Nanobody substitutions against a tobacco glutathione S-transferase domain

The target is the C-terminal domain of a probable glutathione S-transferase from Nicotiana tabacum. Its site is mostly helical and rich in aromatic and aliphatic side chains, with a glutamate on one helix and an arginine and a lysine in a loop.

Target sequence: DPYDRALARFWSKFLGDKVAAVVNTFFRKGEEQEKGKEEVYEMLKVLDNELKDKKFFVGDKFGFADIAANLVGFWLGVFEEGYGVVLVTSEKFPNFSRWRDEYINCSQVKESLPSRDELLAFFRARF

Starting nanobody sequence: QVQLQESGGGSVQPGGSLTLSCAASGYISDMLYSGWFRQAPGKENEGVAAIKFEIGDATYADSVKGRFTISRDNAKDTVYLRMNSLKPEDTAIYYCASFVLPDENDELTFYWGQGTQVTVSS

Predicted starting complex, target first:
């Protein structure tokens, strides 16, 4: 479906453009880190609004846009838990939180990503 | 594409020392975070040490604190694990892992090395 492909490409690019913000939030400090946190917050607001009344980024089925969303669906949560930082709550981002729970439980995601338990053991050493 | 290559493994007597290296090569914009895991026979993977490349903050598993030191050389995209006072329970395959931002597409990618064997026995 051409429309669905255009949406998938748009969200893939949007998420790709936010890699630096996530990096700055968790792997820098000082002013760079604070700017990163603000950009991540704004990204989450956009994603939460888009996911209103949608199960996945392109409707009710897991698709290519969701595959491209591993930054926010998987890595953001690993970094939050590992570093003890809370950026996402159901109160602030209810639609994104629901999407992330669905994303994590999707079999395509589980089979293609590193073991979360191994990564969390690594990050729980606290940076 | 990025590759991680471990080296420096081998056999030593208890109380001995080894230094492992993990060199990253390929199209790399930033080395963000690197560390070492290990897997002993019959055990799950265990995080050993990790370091944030830019700021140099390091962390260690409790089992290796005071004996192991992680360090990095930003210019060479290389992370090191200096292991002192080695014990038989340190016997494992040691894997390097890194979060890397490649030059070509800004996609954050987690890479694993192929592992290097460390054996501590008399």
């Amino acid at each position: 479906d051409p429309y669905d492909r255009a949406l998938a490409r748009f969200w893939s690019k949007f998420l790709g453009d936010k890699v630096a913000a996530v990096v700055n939030t968790f792997f820098r400090k000082g002013e760079e880190q604070e700017k990163g946190k603000e950009e991540v917050y704004e990204m989450l607001k956009v994603l939460d609004n888009e996911l209103k009344d949608k199960k996945f980024f392109v409707g009710d089925k897991f698709g290519f846009a969701d595959i491209a969303a591993n930054l926010v669906g998987f890595w953001l949560g690993v970094f939050e838990e590992g570093y003890g930082v809370v950026l996402v709550t159901s109160e602030k981002f209810p639609n994104f939180s629901r999407w992330r729970d669905e994303y994590i439980n999707c079999s395509q995601v589980k089979e293609s990503l590193p073991s979360r338990d191994e990564l969390l053991a690594f990050f729980r050493a606290r940076f | 594409q990025v590759q991680l290559q471990e080296s420096g493994g081998g056999s030593v007597q208890p109380g001995g020392s080894l230094t492992l290296s993990c060199a990253a090569s390929g199209y790399i914009s930033d080395m963000l975070y690197s560390g070492w895991f290990r897997q002993a026979p019959g055990k799950e993977n265990e995080g050993v040490a990790a370091i944030k490349f830019e700021i140099g903050d390091a962390t260690y598993a409790d089992s290796v604190k005071g004996r192991f030191t992680i360090s990095r050389d930003n210019a060479k995209d290389t992370v090191y694990l200096r292991m002192n006072s080695l014990k038989p329970e340190d016997t494992a395959i040691y894997y390097c892992a890194s979060f890397v931002l490649p030059d070509e597409n800004d996609e954050l990618t987690f890479y694993w090395g192929q592992g290097t064997q460390v054996t501590v026995s008399s």

All structures and binding outcomes here are computed predictions, and none comes from an experiment. Each mutant is made from the best design so far, the incumbent, and compared with it.

1. The mutant combines leucine 32 to proline with tyrosine 33 to arginine, both in CDR1. Leu32 rests on target Val23 and Phe27, and Tyr33 on target Phe27, Phe122 and Phe123. With both substitutions in place, the nanobody is predicted to bind more loosely. Its position on the target is uncertain. Proline may distort the loop and arginine may suit the phenylalanines poorly, but the effects cannot be separated.

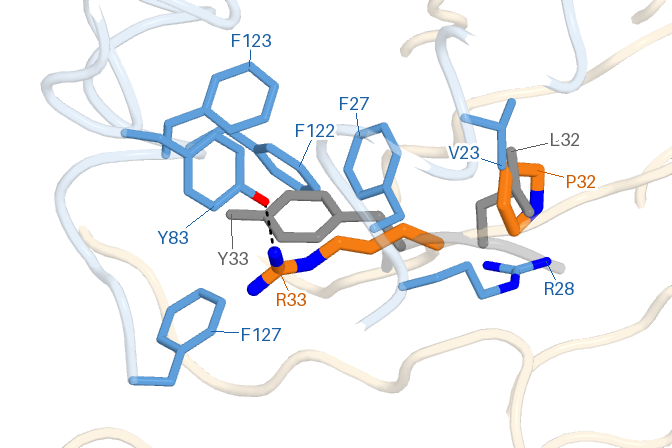
Leucine 32 to proline and tyrosine 33 to arginine, with old side chains gray, new ones orange, and target residues including Val23, Phe27, Phe122 and Phe123 blue. Each close-up shows one of several predicted models, with close polar atoms joined by dashes; the description keeps to bonds found in a majority of the models.

2. The substitution is glycine 35 to tyrosine in CDR1, where the glycine just grazes target Phe122. Predicted binding after the change is weaker. No reliable structure emerges, but a large ring probably lacks room where there was no side chain.

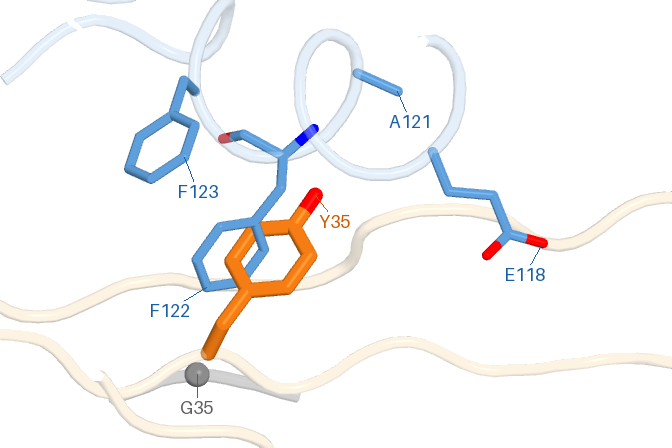
Glycine 35 to tyrosine, overlaid on the incumbent's pose, with target Glu118, Ala121, Phe122 and Phe123.

3. The same position, at the edge of target Phe122, takes glycine 35 to serine. This mutant is predicted to bind less avidly than the incumbent. Its contacts are unresolved. Since both a small and a large side chain do harm, the position may need glycine's minimal size or its backbone freedom.

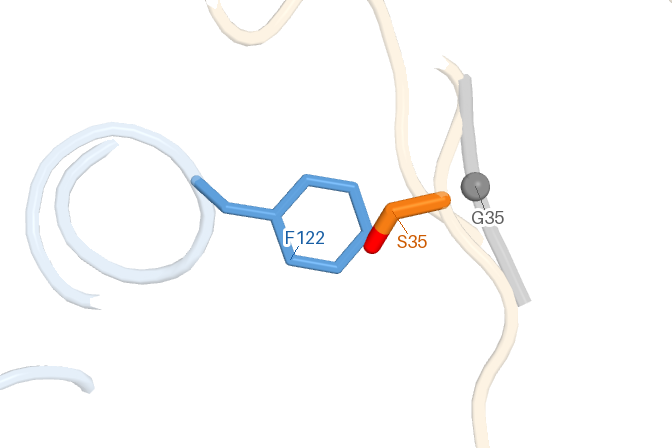
Glycine 35 to serine, overlaid on the incumbent's pose, with target Phe122.

4. In CDR3, phenylalanine 110 to tryptophan enlarges a ring that lies against target Leu119. The modelled mutant seems to bind about as strongly as the incumbent, and Phe110 stays. The indole cannot be placed with confidence, and its extra surface apparently brings no net gain.

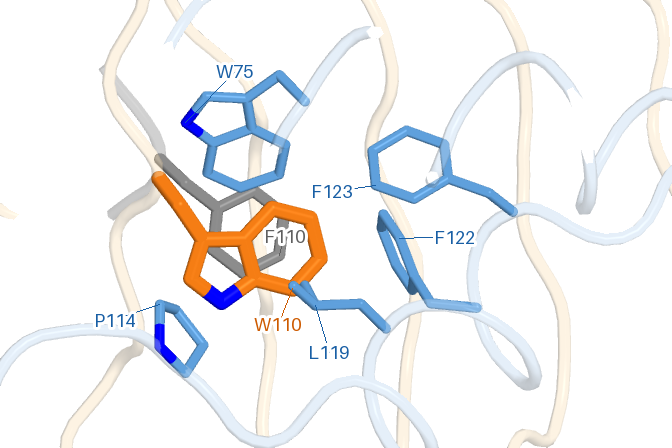
Phenylalanine 110 to tryptophan, with target Trp75, Pro114, Leu119, Phe122 and Phe123.

5. Alanine 58 to isoleucine alters a CDR2 residue with no lasting contact with the target. The substitution is predicted to be neutral for binding and is not kept. The bound arrangement is unclear, but this side chain may simply lie outside the working interface.

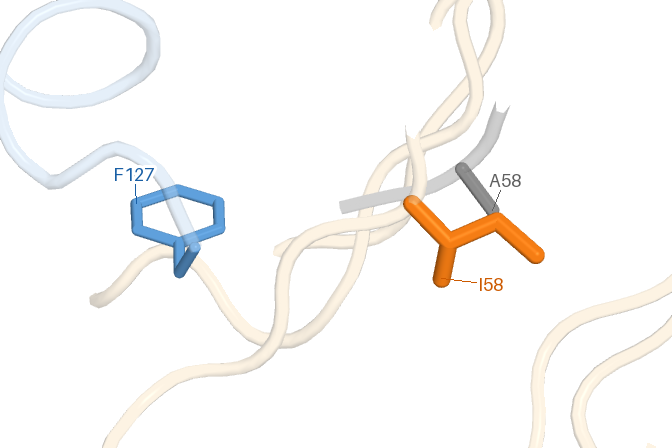
Alanine 58 to isoleucine, with target Phe127.

6. Serine 34 to tryptophan replaces a CDR1 residue that only brushes target Phe122. Once tryptophan is in place, the nanobody is expected to hold the target more loosely. There is no dependable model of the complex. So bulky a side chain might disturb the nanobody's own packing around CDR1.

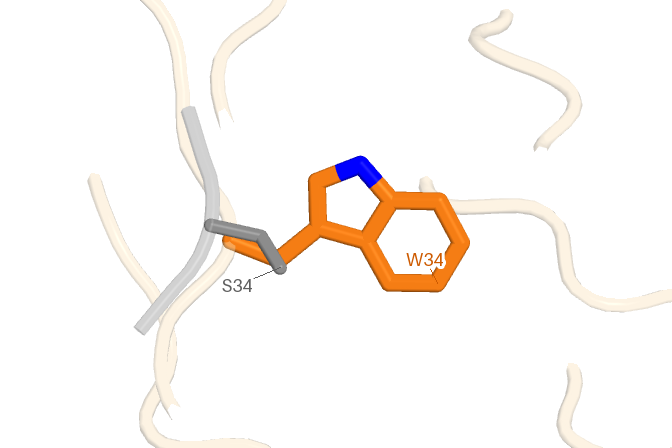
Serine 34 to tryptophan, with no target residue near enough to be drawn.

7. This mutant pairs leucine 32 to aspartate in CDR1 with glutamate 54 to aspartate in CDR2. Leu32 touches target Val23 and Phe27, while Glu54 lies along target Arg28, forms a salt bridge with it and sits near the like charge of target Glu32. Computed binding after the two substitutions is weaker. The new contacts cannot be assigned. A charge on a nonpolar patch could be responsible, as could a shorter reach toward Arg28.

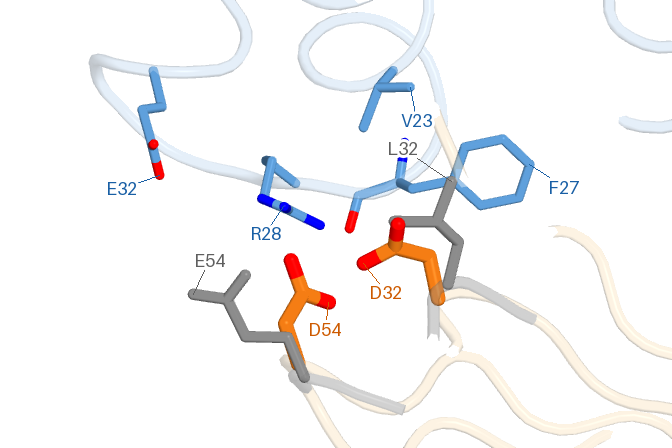
Leucine 32 to aspartate and glutamate 54 to aspartate, overlaid on the incumbent's pose, with target Val23, Phe27, Arg28 and Glu32.

8. Phenylalanine 99 to asparagine changes a CDR3 residue nestled among target Phe27, Trp75, Phe79 and Phe123. The mutant is expected to bind about as well as the incumbent, and Phe99 stays. No trustworthy pose is available, and the ring's extensive contacts do not explain why a small neutral amide can stand in for it.

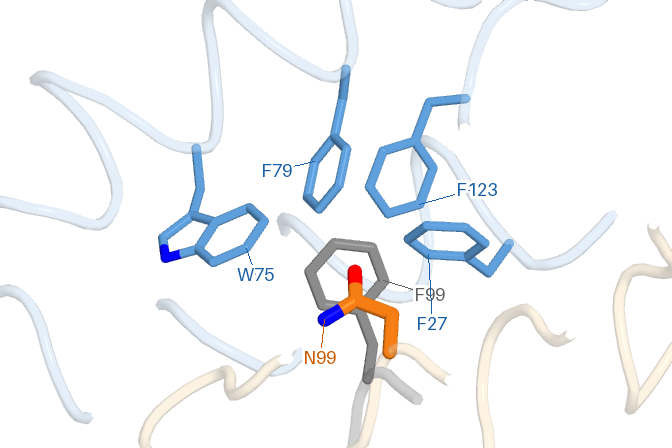
Phenylalanine 99 to asparagine, with target Phe27, Trp75, Phe79 and Phe123.

9. Leucine 32 to glutamine changes only the CDR1 residue lying on target Val23 and Phe27. This mutant is predicted to bind less strongly than the incumbent. Its geometry is uncertain, but the patch probably prefers a nonpolar partner. That reading also fits the double mutants with proline or aspartate here.

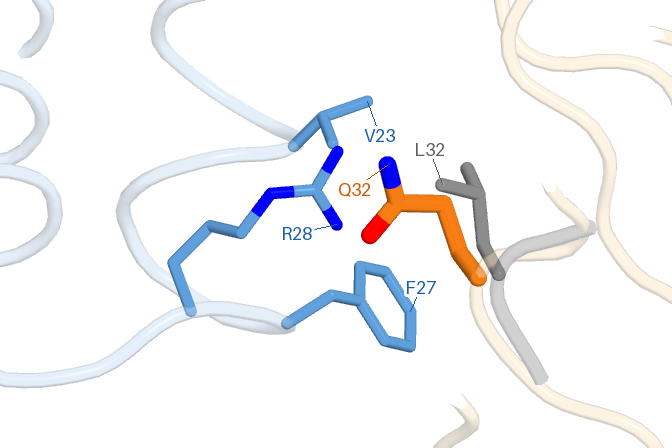
Leucine 32 to glutamine, overlaid on the incumbent's pose, with target Val23, Phe27 and Arg28.

10. Leucine 108 to phenylalanine alters a CDR3 residue that leans on target Phe79. The substitution is predicted to help binding, and the mutant becomes the incumbent. Phe108 keeps the Phe79 contact and also reaches target Val23, Leu71 and Trp75. Elsewhere, binder Tyr33 now meets target Tyr83, and binder Ile55 meets target Arg28. The larger, flat ring probably fills hydrophobic space that leucine leaves open.

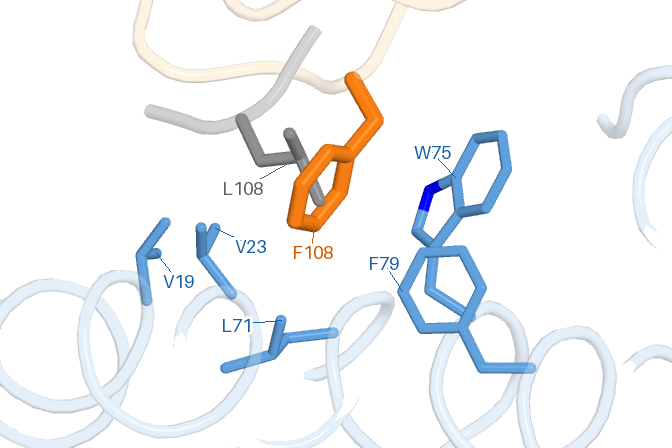
Leucine 108 to phenylalanine, with target Val19, Val23, Leu71, Trp75 and Phe79.

11. Phenylalanine 99 to aspartate replaces the CDR3 ring that now touches target Phe122 as well as Phe27, Trp75, Phe79 and Phe123. With aspartate there, the nanobody is predicted to bind far more loosely. The complex has no well-defined arrangement. Asparagine, of similar size, is tolerated in the starting design, so burying a charge is a likelier cause than losing the ring, although the two backgrounds differ at position 108.

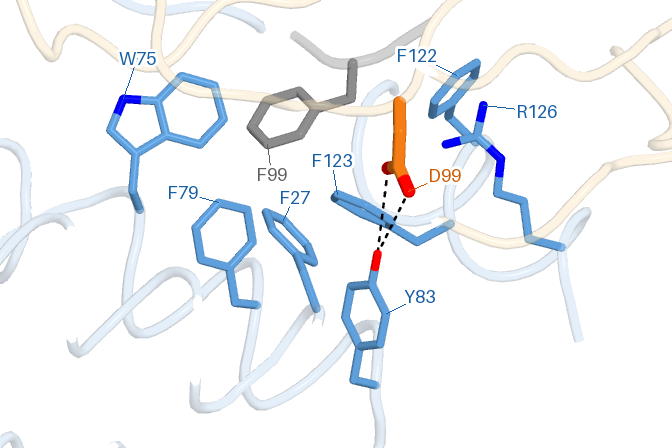
Phenylalanine 99 to aspartate, with target residues including Phe27, Trp75, Phe79, Phe122 and Phe123.

12. Phenylalanine 110 to leucine trims the CDR3 side chain resting on target Leu119. Modelled binding after this change is stronger, and Leu110 joins Phe108 in the incumbent. The leucine touches target Glu118 and Phe122 as well as Leu119. Binder Tyr33 loses contact with target Tyr83, and binder Glu54 gives up both its salt bridge to target Arg28 and its closeness to target Glu32. With tryptophan neutral here, a compact branched shape may fit this helix better than either ring.

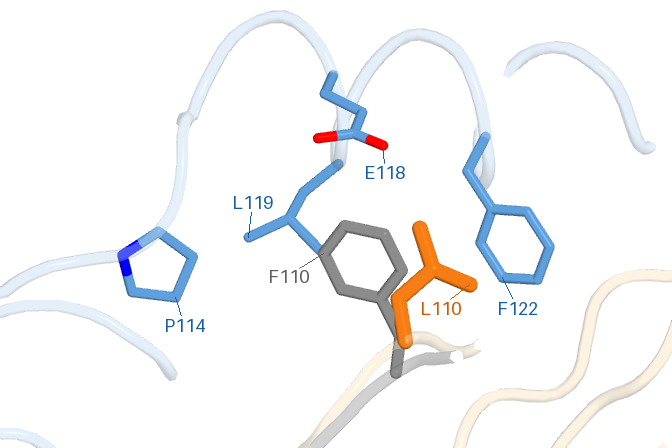
Phenylalanine 110 to leucine, with target Pro114, Glu118, Leu119 and Phe122.

13. In CDR2, lysine 52 to phenylalanine replaces a residue that hydrogen-bonds to the backbone of target Phe26 and lies against target Tyr83. This mutant is expected to bind far less avidly than the incumbent. Its placement is not reliable. Phenylalanine's side chain cannot donate a hydrogen bond, and its rigid ring may not fit where the flexible lysine does.

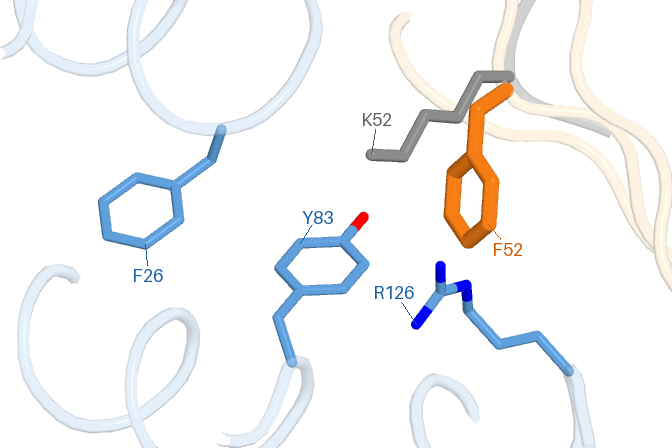
Lysine 52 to phenylalanine, overlaid on the incumbent's pose, with target Phe26, Tyr83 and Arg126.

14. Threonine 59 to glycine removes a CDR2 side chain. In the incumbent, Thr59 sits against target Arg126 and hydrogen-bonds to its backbone. The computed mutant appears to bind about as strongly as the incumbent, and Thr59 stays. Gly59 makes only glancing contact with Arg126, which suggests that the threonine's interactions add little net stability.

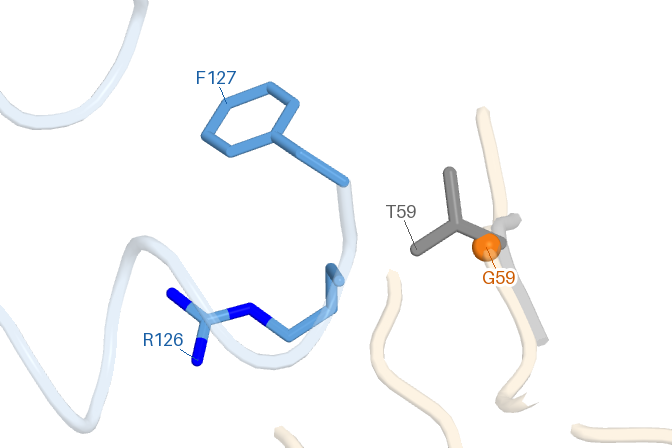
Threonine 59 to glycine, with target Arg126 and Phe127.

15. Tyrosine 33 to tryptophan enlarges the CDR1 ring, which currently touches target Phe122 and Phe123. The substitution is predicted to hinder binding. Trp33 keeps only Phe122. Binder Thr59 gains contact with target Phe127, but binder Phe99 parts from target Phe122, and target Glu118 loses both its packing with binder Leu110 and its hydrogen bond with binder Trp112. The bulkier indole may nudge the neighbouring interface out of place.

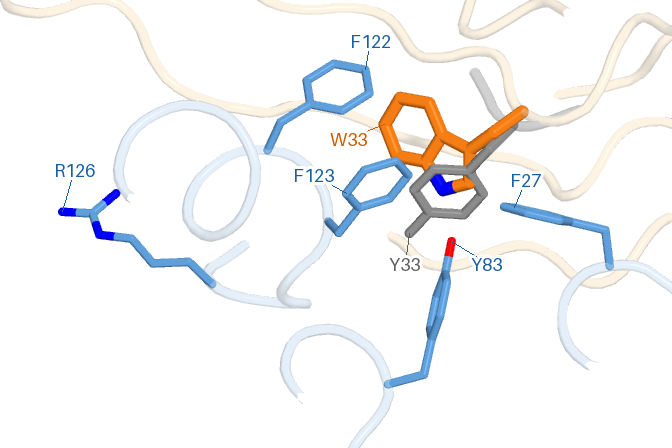
Tyrosine 33 to tryptophan, with target Phe27, Tyr83, Phe122, Phe123 and Arg126.

16. This mutant combines tyrosine 33 to glutamate in CDR1 with leucine 101 to tyrosine in CDR3. Tyr33 lies on target Phe122 and Phe123, and Leu101 scarcely reaches target Val19. With both changes made, the nanobody is predicted to bind far more tightly, and both are kept. Glu33 rests against target Phe27, Tyr83 and Phe122 and hydrogen-bonds to Tyr83. Tyr101 settles onto target Val19, which binder Phe108 now touches too. Glutamate may offer its methylenes to the rings and its carboxylate to the Tyr83 hydroxyl, while tyrosine may cover Val19 more fully. Neither substitution is tested alone, so the gain belongs to the pair.

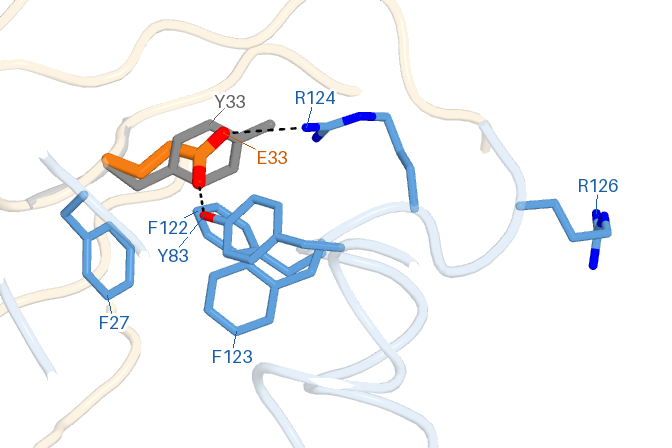
Tyrosine 33 to glutamate, with target residues including Phe27, Tyr83, Phe122 and Phe123.

The best design overall is mutant 16, which carries tyrosine 33 to glutamate, leucine 101 to tyrosine, leucine 108 to phenylalanine and phenylalanine 110 to leucine. It is predicted to bind far more strongly than the starting nanobody, and its interface is modelled with confidence.

Final nanobody sequence: QVQLQESGGGSVQPGGSLTLSCAASGYISDMLESGWFRQAPGKENEGVAAIKFEIGDATYADSVKGRFTISRDNAKDTVYLRMNSLKPEDTAIYYCASFVYPDENDEFTLYWGQGTQVTVSS

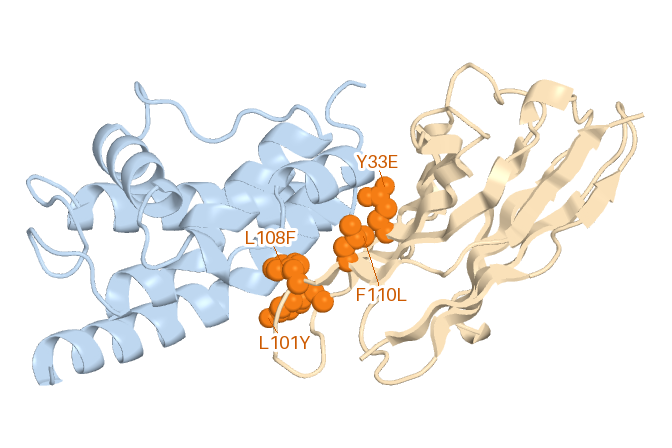
The whole final complex, with the target pale blue, the nanobody pale orange and the side chains that differ from the start as orange spheres.

Against this target, the predictions favor a hydrophobic CDR3 face with each side chain sized to its spot. Position 108 does better with phenylalanine than leucine, spanning target Val19, Val23, Leu71, Trp75 and Phe79. Position 110 shows the reverse preference against target Glu118, Leu119 and Phe122. Binder Phe99 occupies the aromatic cluster, where a neutral residue appears to matter more than a ring.

Around that face, the predictions favor binder Glu33 and Tyr101 together, one hydrogen-bonding to target Tyr83 and the other covering target Val19. They also favor keeping nonpolar Leu32 on target Phe27, and Lys52 as a donor to the backbone of target Phe26. The final model includes salt bridges from binder Asp30 to target Arg28 and binder Asp57 to target Lys29, and a hydrogen bond from binder Trp112 to target Glu118, though no mutant changes those binder residues. The substitutions tried at positions 58 and 59 make little predicted difference.

The predictions argue most strongly against aspartate at binder position 99 and phenylalanine at 52. They also disfavor a polar residue at 32, tryptophan at 33 or 34, and even a small side chain in place of Gly35.